# Substitutions in a minibinder against an ArsR-family regulator

A tryptophan on a helix near the target's C terminus lay against both helices of the starting 71-residue minibinder. The target was a bacterial DNA-binding transcriptional regulator of the ArsR family.

Target sequence: MAQYSAQLDGVFVALADPTRRAVVRRLGRGPASVGDLAREFPITLPSFMKHVRTLEANGLIRTIKSGRVRTCVLNRERLALVDDWLAEQHRIWEERTDRLERFVTDPDEENPR

Starting binder sequence: MSRRERRRRERRAEIRELIEKIKAALAEAGSPGKSPIERIEIEFEMEEYHRQILEILMEMAEEEEEEEEEQ

All structures and binding effects described here were predicted by a model, and none is an experimental result. Each variant was made from, and compared with, the template, meaning the best design up to that point. Substituted residues belong to the binder, and their contact partners to the target.

## Arg12→Leu and Phe44→Met

Predicted binding was stronger with Arg12→Leu and Phe44→Met. In the binder's first helix, Leu12 kept the contacts with target Phe103 and Val104, a nonpolar pair suited to leucine, but gave up Pro107 and a hydrogen bond to the Phe103 backbone. In the second helix, Phe44 had grazed target Phe12, and Met44 had no steady partner. These contacts did not explain the gain. Both substitutions entered the template.

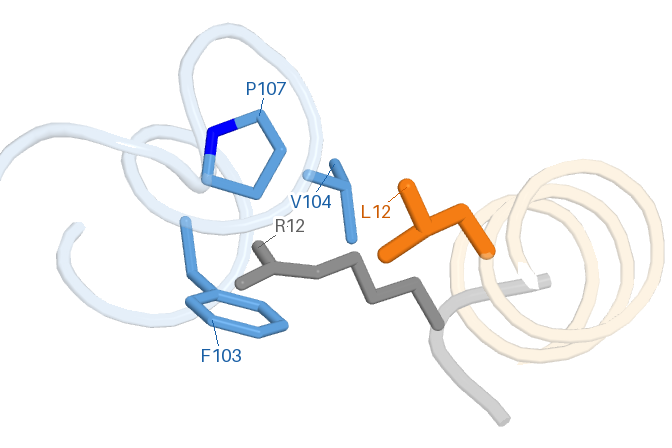
Arg12→Leu, with the old side chain in gray, the new in orange, and target Phe103, Val104 and Pro107 in blue. Dashes in these pictures mark polar contacts in a single prediction; a bond that most other predictions lack is treated as absent in the text.

## Leu12→Phe, Glu41→Ala and Glu47→Arg

The variant with Leu12→Phe, Glu41→Ala and Glu47→Arg scored far below the template. Phe12 kept leucine's partners, and Arg47 stayed against target Trp93 while adding a hydrogen bond to Gln89. Ala41 lost the salt bridges to target Arg21 and Arg25, a plausible cause of the decline, though not one tested alone.

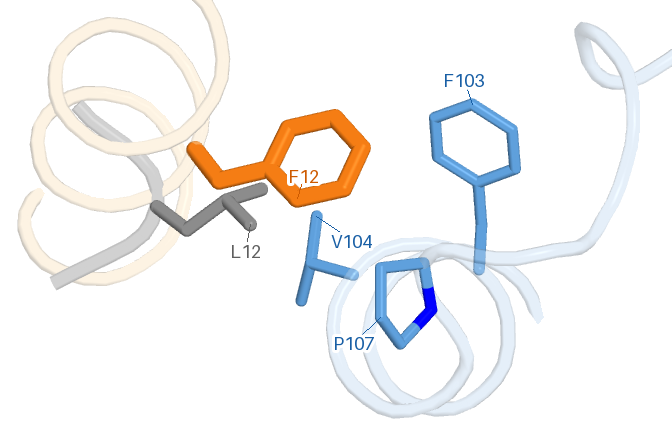
Leu12→Phe beside target Phe103, Val104 and Pro107.

## Ile22→Val and Arg39→His

Together, Ile22→Val and Arg39→His were expected to hurt binding greatly. The shorter Val22 reached target Trp93 but not Thr97, while His39 kept Leu86 and lost the salt bridge to Asp83. Contacts with target Phe103 and Val104 also thinned, so both packing and charge pairing may have suffered.

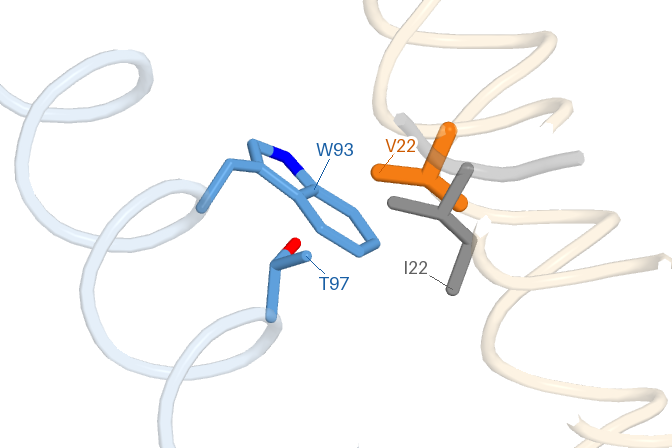
Ile22→Val beside target Trp93 and Thr97.

## Leu26→Met, Ile37→Thr and Glu41→Asp

Leu26→Met, Ile37→Thr and Glu41→Asp gave much weaker predicted binding. Met26 lost target His90. Ile37 had rested against target Leu15, Arg21, Val24 and Arg25, whereas the smaller, polar threonine reached only Leu15. Asp41 kept its charge but formed neither salt bridge, suggesting that glutamate's length mattered.

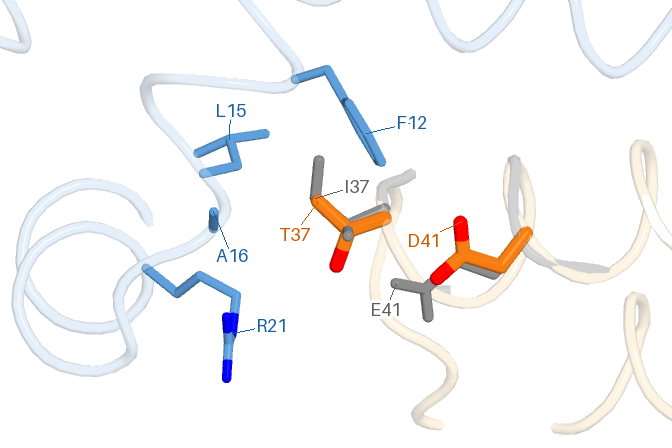
Ile37→Thr and Glu41→Asp near target Phe12, Leu15, Ala16 and Arg21, with the old binder laid onto the new pose.

## Arg8→Trp, Ile19→Ala and Glu20→Leu

With Arg8→Trp, Ile19→Ala and Glu20→Leu, the design scored about level with the template, which was retained. Position 8 remained peripheral. Ala19 kept target Leu100 but lost Val104, and Leu20 removed a negative charge near target Glu101. Reduced repulsion may have offset reduced packing.

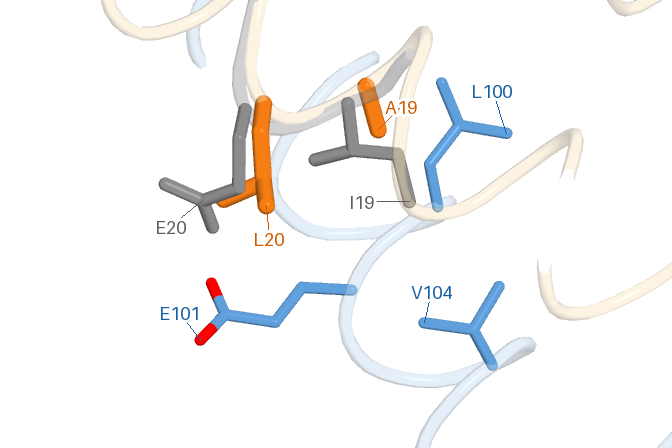
Ile19→Ala and Glu20→Leu near target Leu100, Glu101 and Val104.

## Ile37→Phe and His50→Trp

Predicted binding was far weaker after Ile37→Phe and His50→Trp. The binder could not be placed reliably, so its new contacts were unknown. Ile37 had fitted beside target Leu15 and Val24, and His50 against Trp93 and Arg96. Larger rings may have crowded either site.

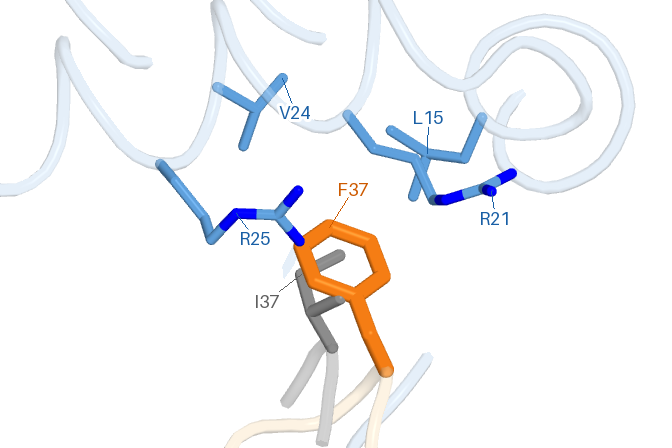
Ile37→Phe with target Leu15, Arg21, Val24 and Arg25.

## Glu41→Ala and Glu43→Tyr

The pair Glu41→Ala and Glu43→Tyr scored far below the template. Ala41 again gave up the bridges to target Arg21 and Arg25. Tyr43 traded a hydrogen bond to target Trp93 for one to His90, and binder Ile40 lost target Val82. The ring's new contacts evidently did not compensate.

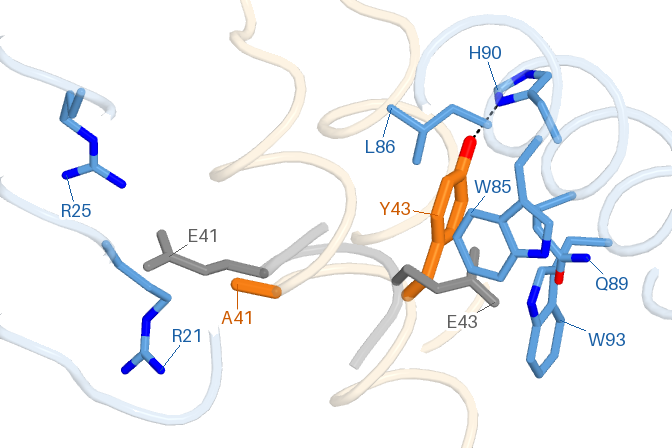
Glu43→Tyr and Glu41→Ala with target Arg21, Arg25, His90, Trp93 and neighboring residues.

## Ile15→Met, Glu20→Lys and Glu41→Trp

Combining Ile15→Met, Glu20→Lys and Glu41→Trp was expected to hurt severely. No dependable bound arrangement emerged. Lys20 could in principle have complemented target Glu101, but Trp41 could not form salt bridges with the arginines, and Met15 may have disturbed the contact with target Val104.

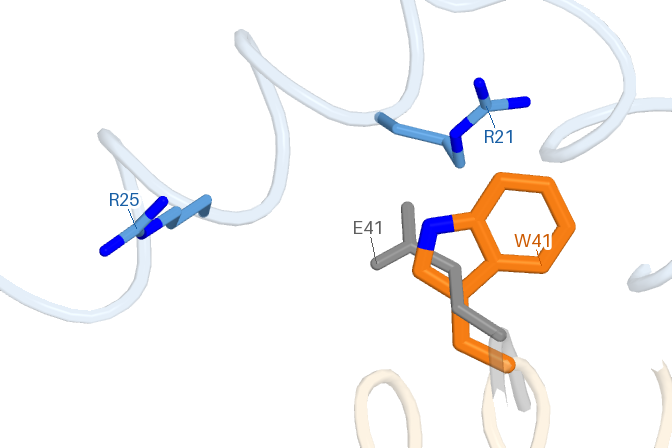
Glu41→Trp with target Arg21 and Arg25.

## Ile19→Asp, Ile37→Phe and Met46→Trp

Ile19→Asp, Ile37→Phe and Met46→Trp made predicted binding much weaker, and the binder's placement was uncertain. A charge had replaced the nonpolar partner of target Leu100 and Val104, and two second-helix contact residues had grown bulkier. Any of these could have contributed.

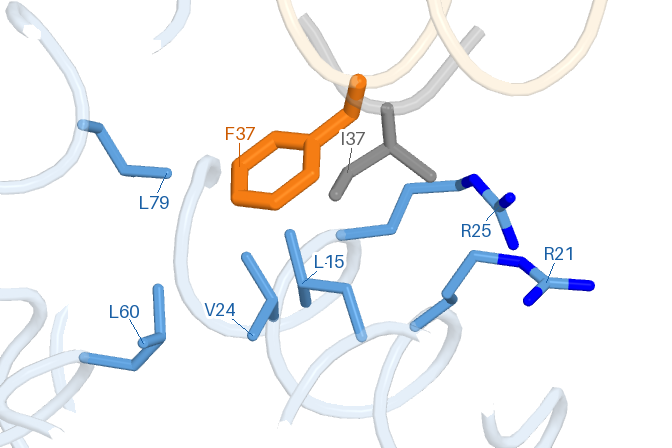
Ile37→Phe near target Leu15, Arg21, Val24, Arg25, Leu60 and Leu79, with the variant laid onto the earlier pose.

## Leu12→Lys and Glu43→Asn

Leu12→Lys and Glu43→Asn left predicted binding about the same, and the template stood. Lys12 lay along target Phe103 and Val104 and hydrogen-bonded to the Phe103 backbone. Asn43 made less contact than glutamate but preserved the hydrogen bond to target Trp93, suggesting that a charge was not essential there.

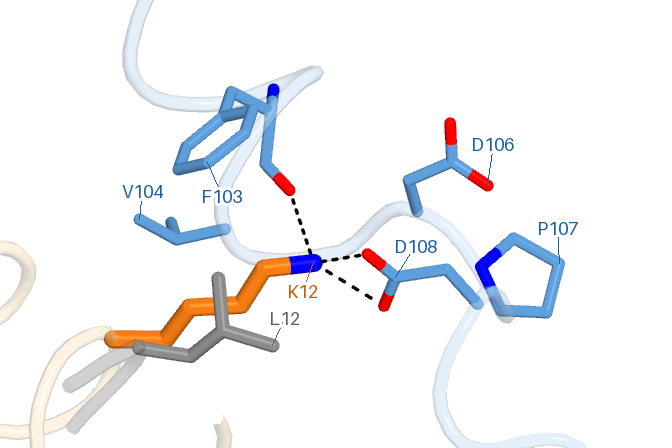
Leu12→Lys near target Phe103, Val104, Asp106, Pro107 and Asp108.

## Arg8→Phe, Ile22→Trp and Glu47→Val

The variant carrying Arg8→Phe, Ile22→Trp and Glu47→Val scored below the template. Phe8 stayed marginal, while positions 22 and 47 both lost target Trp93. Trp22 instead met target His90, Glu94 and Thr97, and the binder shifted, perhaps to accommodate the larger ring.

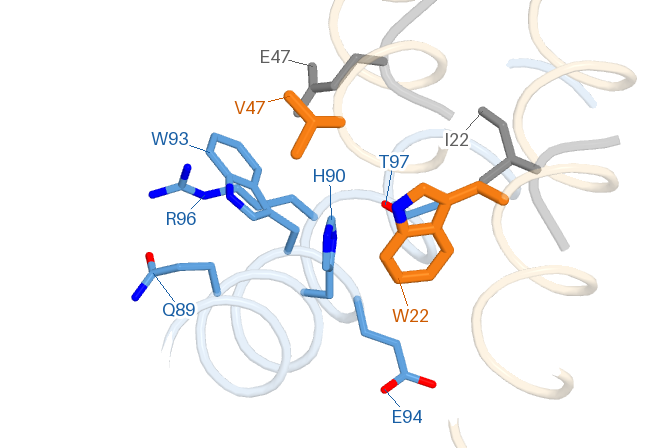
Ile22→Trp and Glu47→Val with target Gln89, His90, Trp93, Glu94, Arg96 and Thr97.

## Met46→Trp

On its own, Met46→Trp was expected to hurt binding greatly. Trp46 kept target Trp93 and added His90, but binder Leu12, Ile19 and Ile22 lost target Phe103, Val104 and Trp93, respectively. The extra bulk apparently gained local contact at the expense of the first helix's fit.

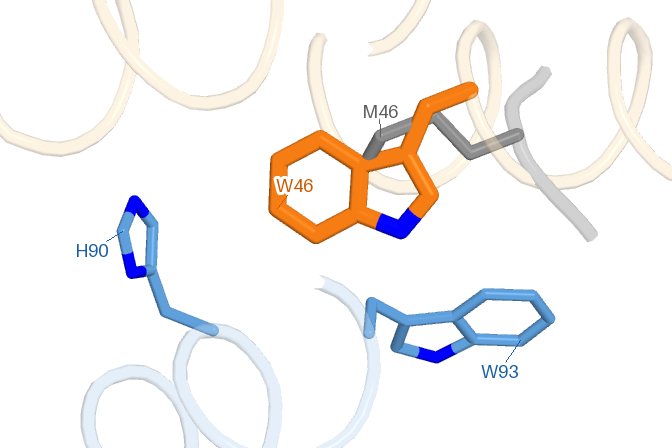
Met46→Trp beside target His90 and Trp93.

## Ile19→Val and Ile53→Val

Ile19→Val with Ile53→Val scored about the same as the template and was not carried forward. Both valines still touched target Leu100, although Val19 lost Val104. Slightly smaller nonpolar side chains seemed tolerable around this leucine.

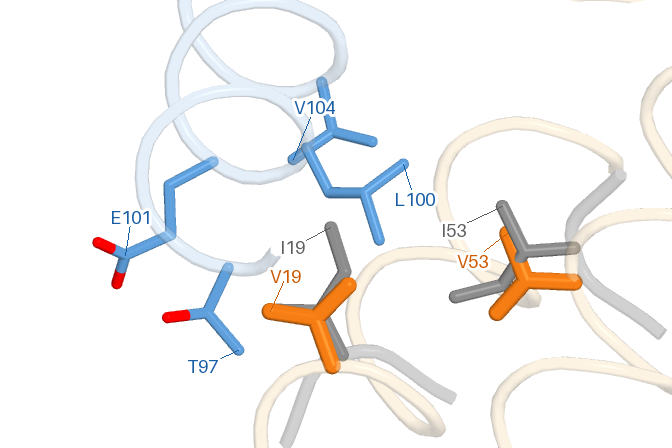
Ile19→Val and Ile53→Val near target Thr97, Leu100, Glu101 and Val104.

## Leu12→Lys, Ile19→Leu and Glu59→Leu

The combination of Leu12→Lys, Ile19→Leu and Glu59→Leu scored above the template and replaced it. Lys12 hydrogen-bonded to the backbone of target Phe103 and Asp106. Leu19 kept target Leu100 and exchanged Val104 for Thr97 and Glu101, while position 59 remained off the interface. Binder Arg16 gained a salt bridge to target Glu101 and a hydrogen bond to Thr105, and binder Met60 reached Phe103. The first helix may have seated better, but no single substitution could be credited.

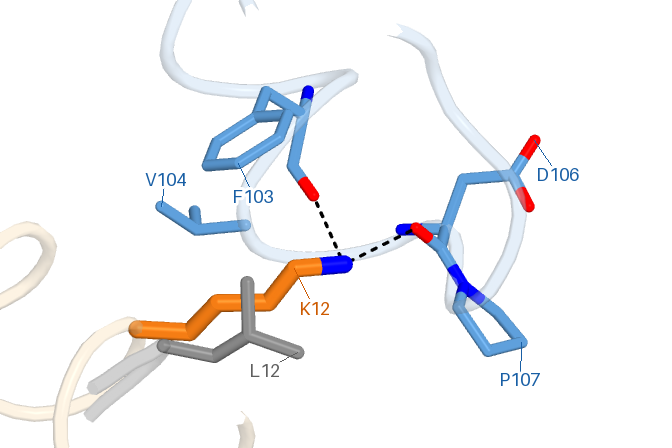
Leu12→Lys with target Phe103, Val104, Asp106 and Pro107.

## Leu19→Ala, Arg39→His and Ile53→Met

Predicted binding was far weaker with Leu19→Ala, Arg39→His and Ile53→Met, and no reliable complex was obtained. Leu19 and Ile53 had both touched target Leu100, and Arg39 had paired with Asp83. Ala19 had appeared earlier in a neutral variant and His39 in a poor one, which cast some suspicion on removing the arginine.

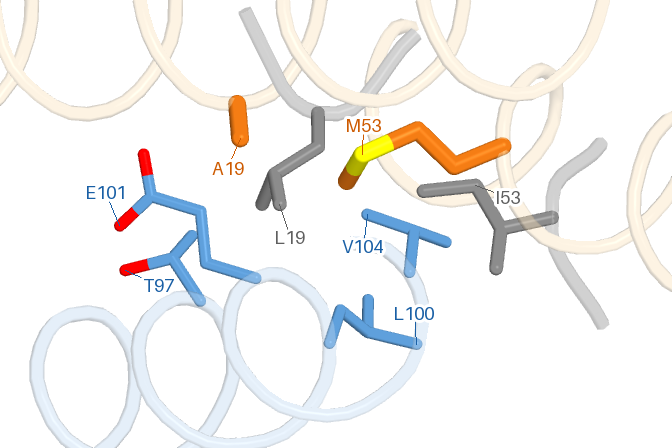
Leu19→Ala and Ile53→Met with target Thr97, Leu100, Glu101 and Val104.

## Arg39→Val and Glu43→Met

Arg39→Val and Glu43→Met were jointly expected to hurt. Val39 still touched target Leu86 but could not pair with Asp83. Met43 lay against target Gln89 and His90, having lost Trp85 and the hydrogen bond to Trp93. Nonpolar contact seemed an inadequate replacement for these polar interactions.

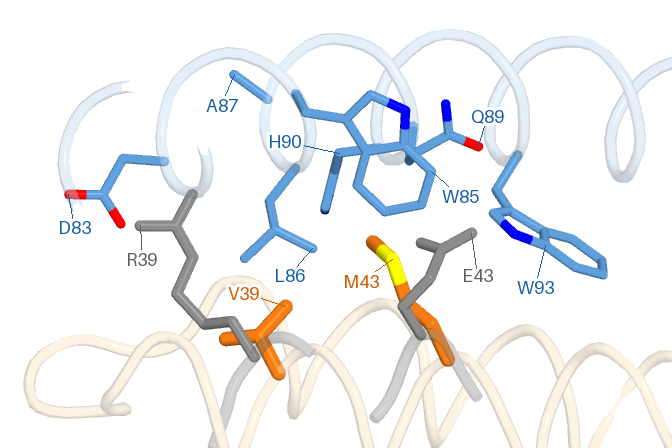
Glu43→Met and Arg39→Val with target Asp83, Trp85, Leu86, Gln89, His90 and Trp93.

## Lys23→Arg and Met44→Phe

With Lys23→Arg and Met44→Phe, the design scored below the template. Arg23 hydrogen-bonded to target Thr97 and moved its salt bridge from Glu101 to Asp98, and binder Arg16 also lost Glu101. Phe44 lacked the contact with target Arg21 that Met44 made in this template. Either substitution could have been responsible.

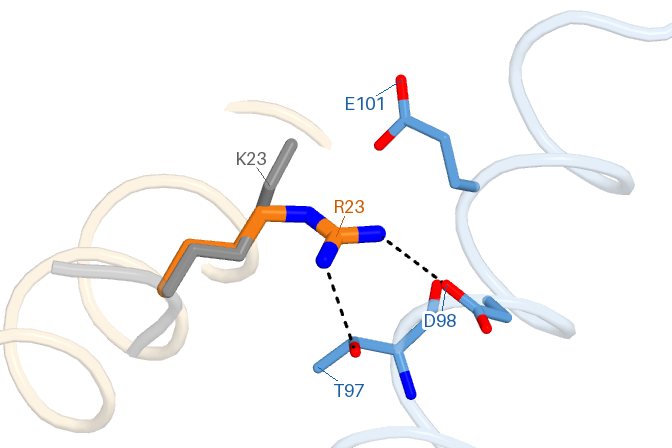
Lys23→Arg beside target Thr97, Asp98 and Glu101.

## Glu43→Arg

The single substitution Glu43→Arg gave weaker predicted binding. Arg43 only brushed target Gln89 and Trp93, and binder Glu47 lost a salt bridge to target Arg96. Unlike glutamate or asparagine, arginine's side chain cannot accept a hydrogen bond from a tryptophan ring, which probably contributed.

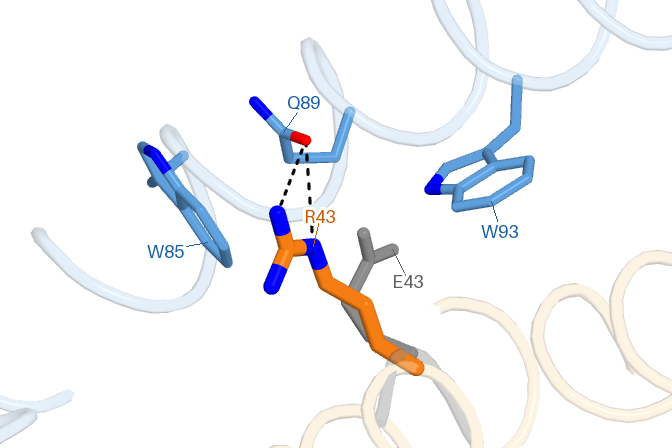
Glu43→Arg near target Trp85, Gln89 and Trp93.

## Pro36→Thr

Pro36→Thr alone was expected to help, and it was kept. Near the start of the second helix, proline had made only glancing contact with target Asp83 and Leu86. Threonine settled against Val82 and Asp83 and hydrogen-bonded to the latter. Proline cannot donate such a bond, a likely reason for the gain.

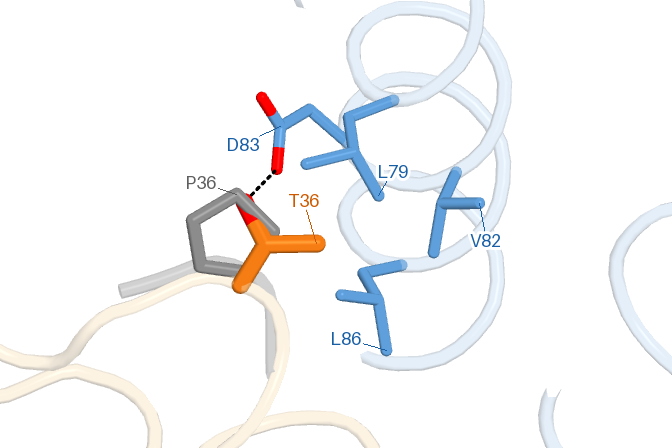
Pro36→Thr beside target Leu79, Val82, Asp83 and Leu86.

## The final design

The best design carried Arg12→Lys, Ile19→Leu, Pro36→Thr, Phe44→Met and Glu59→Leu. It scored far above the starting binder, and its interface was predicted with confidence.

Final sequence: MSRRERRRRERKAEIRELLEKIKAALAEAGSPGKSTIERIEIEMEMEEYHRQILEILMLMAEEEEEEEEEQ

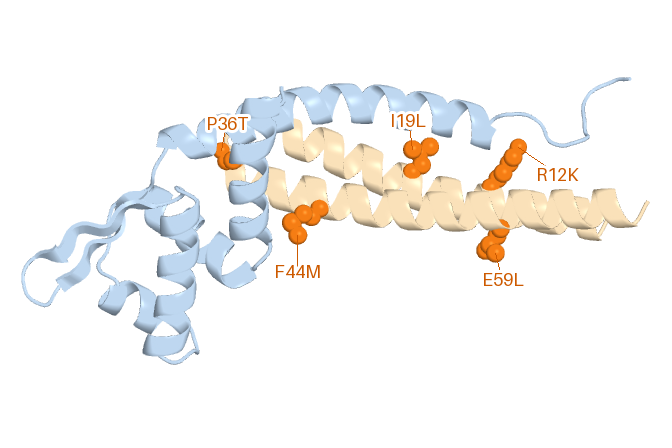
The final complex, with the target in pale blue, the binder in pale orange and side chains that differ from the start as orange spheres.

## What the target wants from a binder

Early in the binder's second helix, the predictions favored a hydrogen-bond donor at 36 and arginine at 39 facing target Asp83, isoleucine at 37 against Leu15 and Val24, and glutamate at 41 reaching Arg21 and Arg25. Around target Trp93, they favored a hydrogen-bond acceptor at binder position 43 and medium-sized nonpolar residues at 22, 26 and 46. Toward the target's C terminus, they favored aliphatic residues at 19 and 53 against Leu100, positive charges at 16 and 23 for Glu101, and a side chain at 12 long enough to lie along Phe103 and Val104.

The predictions disfavored variants that placed large aromatic rings at binder positions 22, 37 or 46, broke the salt bridges at 39 or 41, or lost the hydrogen bond from 43 to target Trp93. Only positions 36, 43 and 46 were changed singly, so the other preferences remained inferences from contacts and combined substitutions.